User: The target is H/ACA ribonucleoprotein complex subunit 2 from a flatworm: MSDAENGTLNETEASIVEENPFASLSYEEKLQFACPIAQPMASEKLTKRLSKLMKKAKRNKMLSCGVKDAVKQIIKKKIPGILVIAGDVSPIDTVSHIPVICEENNIPYCYVPSRYDLGANFSSTASSLCVFIKPNEEYEDLFSKCRSAVDALPLPIH

The starting minibinder is: SKRRIDVVIAIFNYLLEELRAYRIEPRAAAAFEARINAHIRALKARQSEEMSEEEFERMLKEAKDILQEMRGAQQ

Where do they meet?

Advisor: Binder helices 1 and 3 cover a hydrophobic patch formed by target Pro21, Phe22, Leu25 and Phe33. Around it lie the target's polar Glu29, Gln32, Ser90 and Arg115. All structures and binding effects here come from computation, not experiment. Each step is compared with the reference, the best design so far.

User: What do I11F and R71V do to the starting binder?

Advisor: The modelled interaction gets much weaker. Binder Ile11, in helix 1, nestles against target Phe22, Leu25 and Phe33, while binder Arg71, in helix 3, hydrogen-bonds to the target backbone. Valine's side chain cannot make those bonds, but the variant has no reliable placement, and either replacement could be responsible.

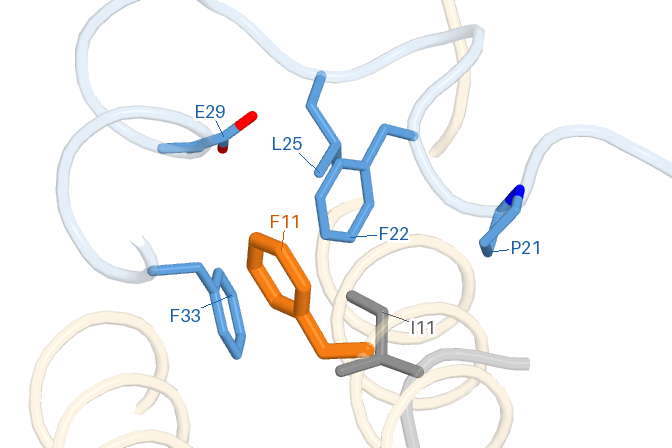
I11F near target Phe22, Leu25 and Phe33, with the old side chain gray, the new one orange and target residues blue. Here and below, any dashes link polar atoms that lie close in one sampled model; the discussion ignores those that don't recur across predictions.

User: And I11L with A63I?

Advisor: Predicted binding is reduced. Binder Ile11 and Ala63 meet target Phe33 from different helices. Enlarging the alanine may crowd that ring, though the new contacts are uncertain and the two effects are not separated.

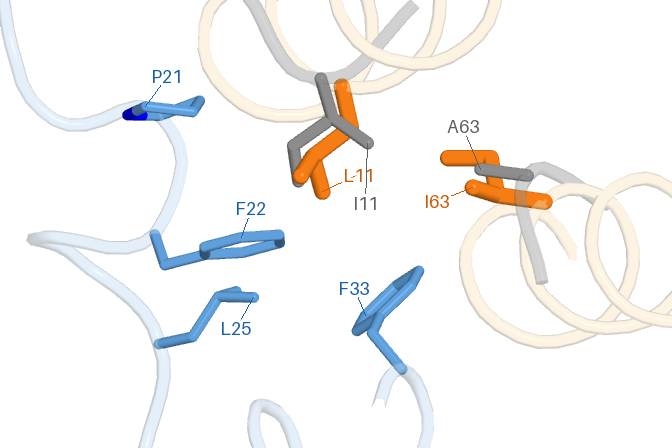
I11L and A63I with target Phe22, Leu25 and Phe33.

User: What about I11F alone?

Advisor: It is predicted to impair binding severely, even with binder Arg71 intact. No dependable arrangement emerges, but a rigid aromatic ring is probably too bulky for the space isoleucine fills.

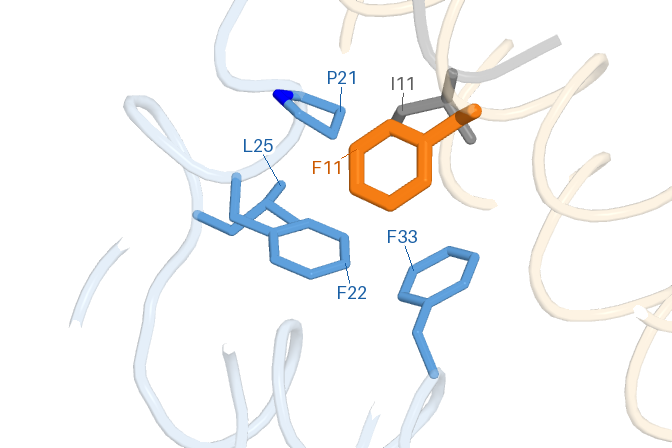
I11F beside target Pro21, Phe22, Leu25 and Phe33.

User: How do A10I and R71Q fare?

Advisor: Predicted binding is greatly reduced. Binder Ala10 rests against target Pro21, where isoleucine may not fit, and glutamine may fall short of arginine's backbone partners, target Phe33 and Ala34. Without a trustworthy complex, both remain guesses.

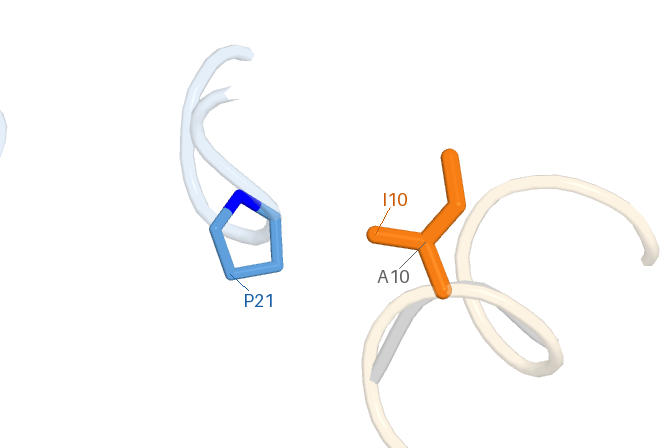
A10I near target Pro21, with the variant overlaid on the earlier design's pose.

User: What happens with I11M?

Advisor: The modelled interaction gets far weaker, leaving the binder's position uncertain. Methionine is hydrophobic but longer and more flexible than isoleucine, which suggests that this patch selects for shape too.

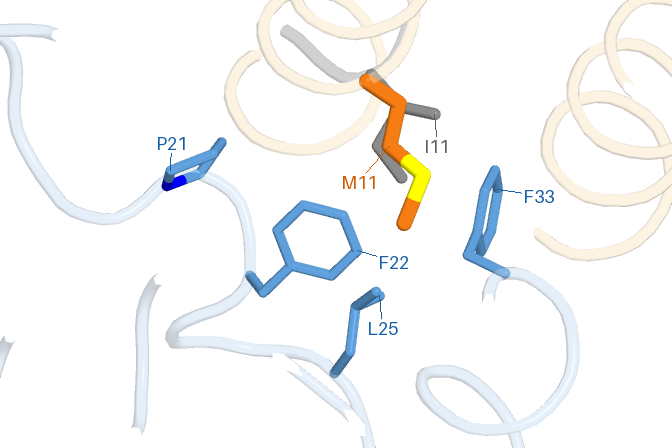
I11M among target Pro21, Phe22, Leu25 and Phe33.

User: And E18R with L67S?

Advisor: This pair is predicted to impair binding greatly. Binder Glu18, in helix 1, forms a salt bridge with target Arg115 and a hydrogen bond with target Ser90, while binder Leu67 covers target Phe33. The new geometry is unresolved, but charge repulsion and lost hydrophobic cover could both contribute.

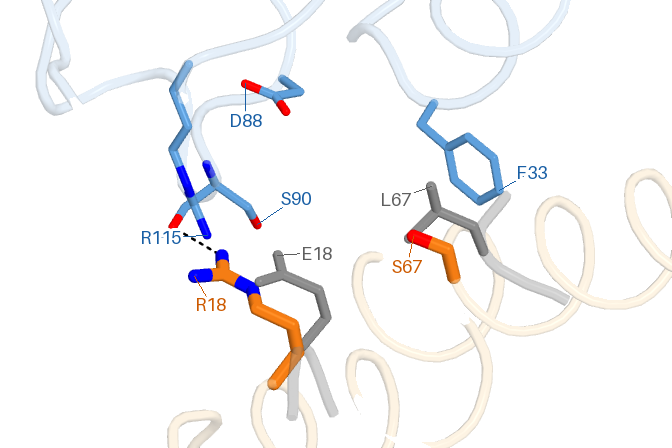
E18R and L67S with target Phe33, Ser90 and Arg115.

User: What about K2M with I11L?

Advisor: Predicted binding is essentially unchanged, so the reference stays. Binder Leu11 keeps target Phe22 and Phe33 but loses Leu25, and binder Met2, in a loop, gains contact with target Glu19. Leucine seems tolerable here, casting suspicion on A63I in the earlier pair, although K2M could be compensating.

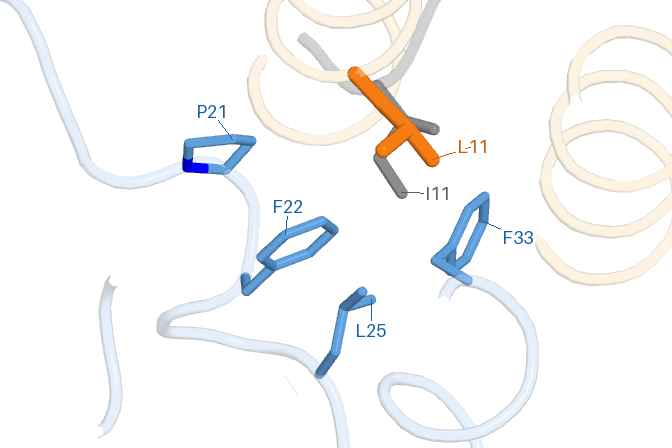
I11L facing target Pro21, Phe22, Leu25 and Phe33.

User: What does E18H do?

Advisor: The modelled interaction gets weaker. Histidine's contacts cannot be assigned reliably, but it lacks the negative charge that pairs with target Arg115, a likely reason for the loss.

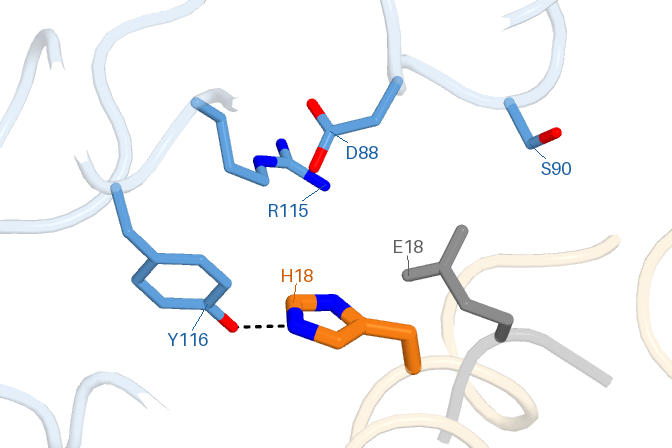
E18H near target Asp88, Ser90, Arg115 and Tyr116.

User: And K61R with K64R?

Advisor: Predicted binding is greatly improved, and this becomes the reference. In binder helix 3, position 64 lies against target Gln32 before and after, while position 61 has no steady partner in either form. Arginine keeps the charge and offers a broader, flatter tip, but the contacts neither explain the gain nor single out one replacement.

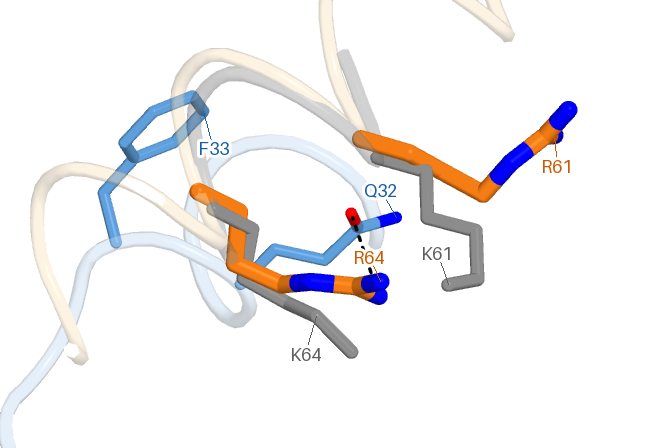
K64R and K61R with target Gln32 and Phe33.

User: How does Y14L fare?

Advisor: It makes the modelled interaction much weaker. In the reference, binder Tyr14, in helix 1, spans target Pro21, Phe22 and Tyr116. Leucine probably cannot replace that broad aromatic surface, though the variant's placement is uncertain.

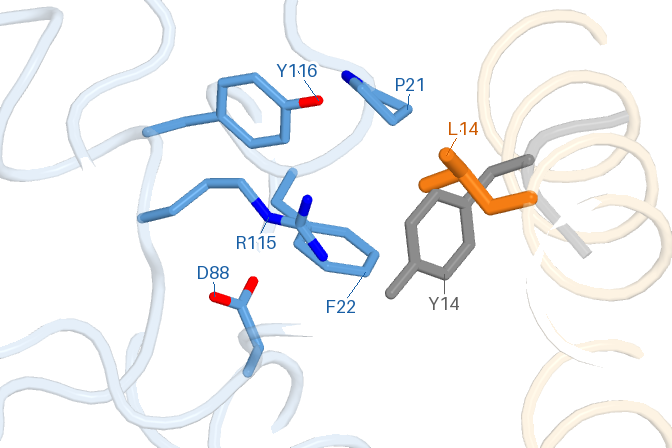
Y14L beside target Pro21, Phe22 and Tyr116.

User: What about E17L with Y22A?

Advisor: Predicted binding is reduced. Binder Glu17 touches target Val17, and the binder's loop residue Tyr22 leans on and hydrogen-bonds to target Ser90. Neither new side chain holds a steady contact, so either loss could matter.

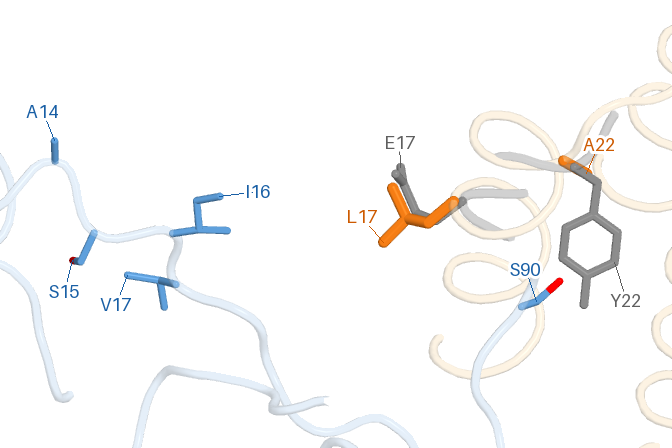
E17L and Y22A with target Val17 and Ser90.

User: And E17R?

Advisor: It is predicted to improve binding and joins the reference. This helix 1 position trades target Val17 for light contacts with target Glu18, Glu19, Pro21 and Tyr116. A positive side chain plausibly suits that acidic stretch better than a negative one.

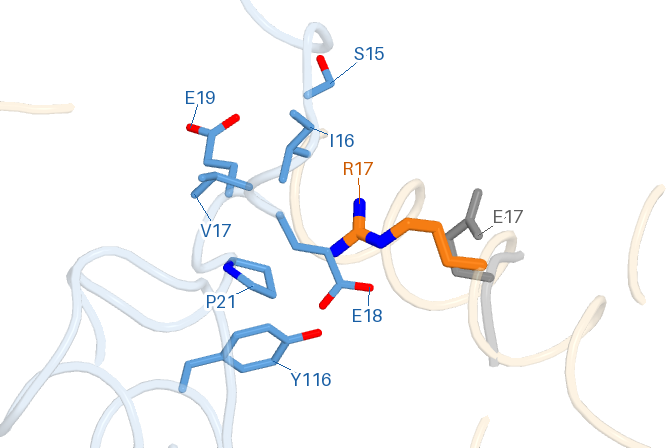
E17R near target Val17, Glu18, Glu19, Pro21 and Tyr116.

User: What do K2M and E57Q do?

Advisor: The modelled interaction gets stronger, and both are carried forward. Binder Gln57, in helix 3, gains a hydrogen bond to target Glu29, which glutamate would tend to repel. Binder Met2 gives up lysine's salt bridge with target Glu19 and finds no steady partner. E57Q looks the likelier contributor, but it is not isolated, and binder Arg71 also gains contacts with target Asp88 and Ser90.

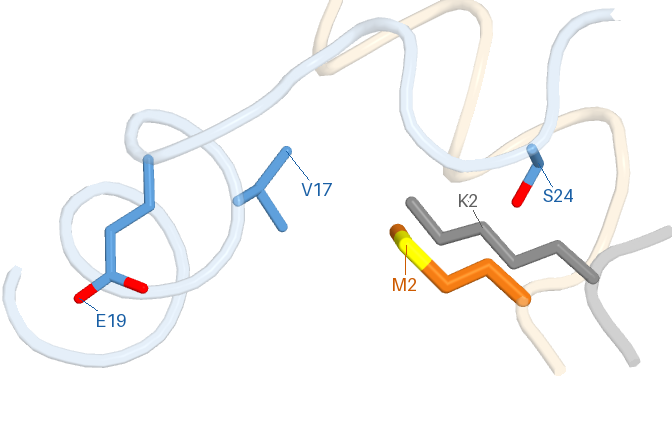
K2M with target Val17, Glu19 and Ser24.

User: How about Q68N?

Advisor: Predicted binding is about the same, and the reference stays. Binder Gln68 grazes target Gln32, while the shorter asparagine brushes target Pro36, suggesting that this helix 3 position contributes little.

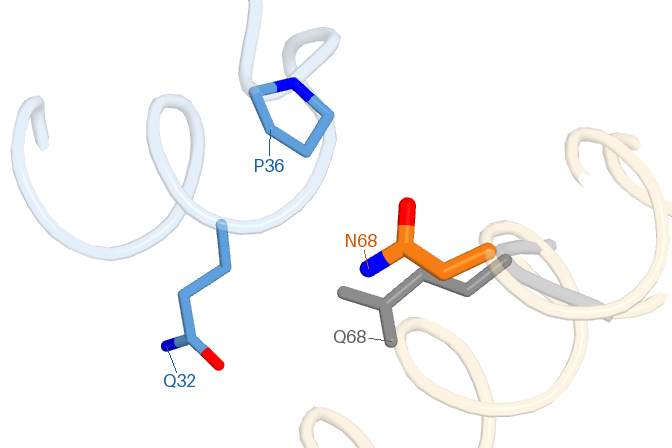
Q68N near target Gln32 and Pro36.

User: And A10M with N13R?

Advisor: The modelled interaction holds roughly steady, so neither is kept. In helix 1, binder Met10 meets target Pro21 more fully than alanine does, while position 13 remains without a steady partner. Binder Phe56 loses target Leu25, perhaps offsetting the gain. Position 10 can apparently accept some extra bulk.

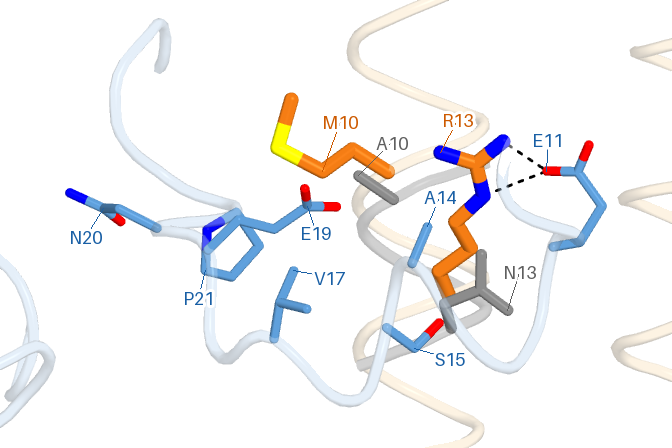
A10M and N13R with target Val17, Glu19, Asn20 and Pro21.

User: What does I11V do?

Advisor: It leaves predicted binding essentially unchanged, and isoleucine stays. Valine retains target Phe33 but loses Phe22 and Leu25, while binder Tyr14 and Arg17 gain hydrogen bonds to target Asp88 and Tyr116, respectively. A smaller branched side chain seems easier to accommodate than a long or aromatic one.

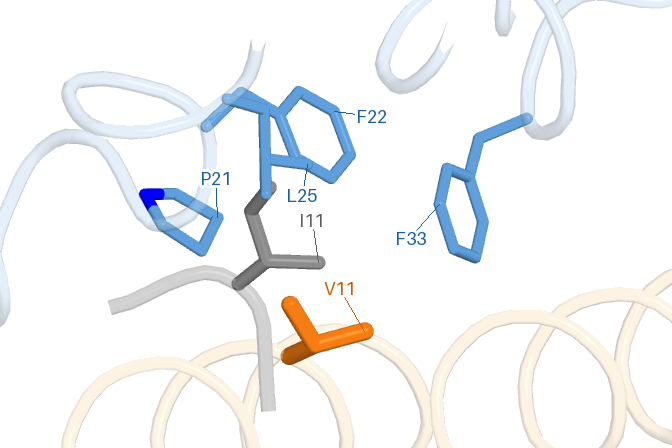
I11V among target Pro21, Phe22, Leu25 and Phe33.

User: What about R61H with A63T?

Advisor: Together they are predicted to impair binding severely. Binder position 61 still skims target Gln32, and position 63 still meets target Phe33, although binder Arg71 loses target Ser90. These contacts hardly explain so large a drop. Lost positive charge or a polar branch beside the target's ring could be responsible.

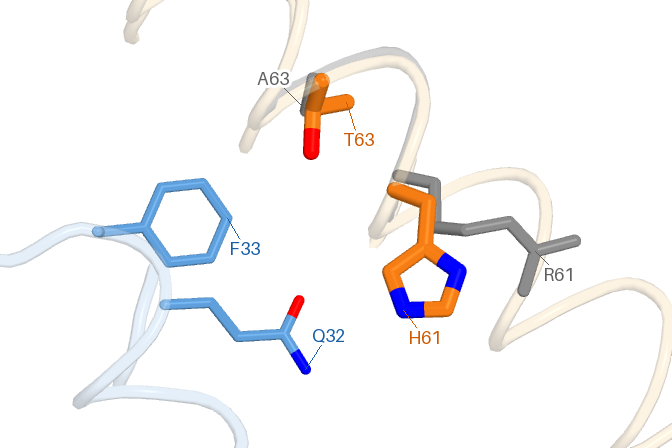
A63T and R61H beside target Gln32 and Phe33.

User: And Y14S with R64Y?

Advisor: Predicted binding is sharply reduced, with no reliable bound arrangement. Serine removes the binder's ring from target Pro21 and Phe22, and tyrosine replaces the arginine against target Gln32. Given Y14L, the first change may suffice, so R64Y cannot be judged separately.

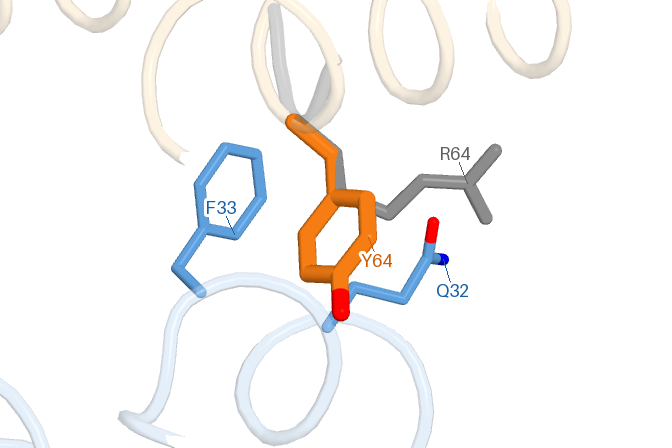
R64Y near target Gln32 and Phe33, with the variant overlaid on the earlier design's pose.

User: How does Q74F fare?

Advisor: The modelled interaction is about as strong as before, and glutamine stays. At this binder loop position, phenylalanine keeps the contact with target Pro91 but loses the hydrogen bond to target Ser90. Binder Glu18 gains one to that serine, possibly compensating.

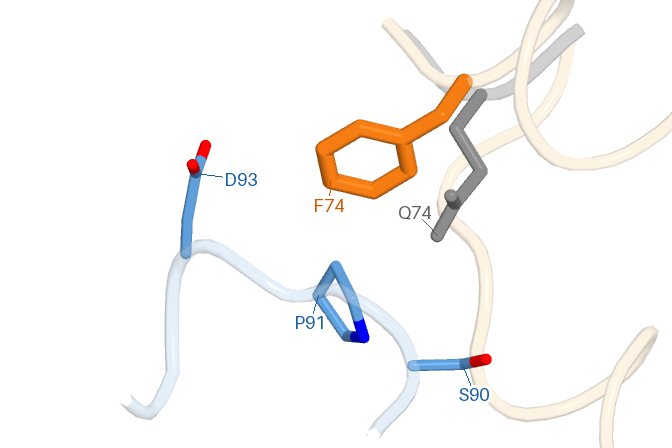
Q74F with target Ser90, Pro91 and Asp93.

User: Which design is best overall?

Advisor: The one carrying K2M, E17R, E57Q, K61R and K64R, whose predicted binding is greatly improved over the start. Its sequence is: SMRRIDVVIAIFNYLLRELRAYRIEPRAAAAFEARINAHIRALKARQSEEMSEEEFQRMLREARDILQEMRGAQQ

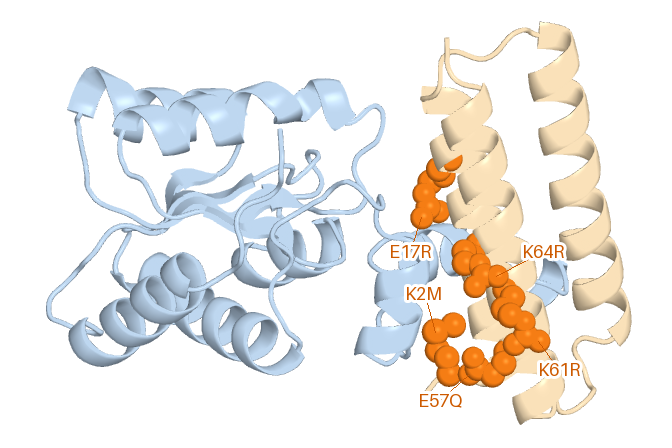
The final complex, with the target pale blue, the binder pale orange and side chains that differ from the start as orange spheres.

User: What does this target want from a binder?

Advisor: The predictions favor a closely fitted hydrophobic center. Binder position 11 suits a branched aliphatic residue such as isoleucine, and position 14 suits tyrosine over target Pro21 and Phe22. Binder Phe56 and Leu60 cover target Leu25, while binder Ala63 and Leu67 meet target Phe33.

Around that center, they favor complementary polar groups: binder Arg17 pairs with target Glu18, and the binder's own Glu18 with target Arg115. Paired replacements also support, less directly, binder Gln57 beside target Glu29, arginines at binder positions 61 and 64, and binder Arg71 reaching the target backbone.

They argue against phenylalanine or methionine at binder position 11, losing the ring at 14, and removing the negative charge at 18. Larger side chains at 63 also look risky, though they appear only alongside other replacements.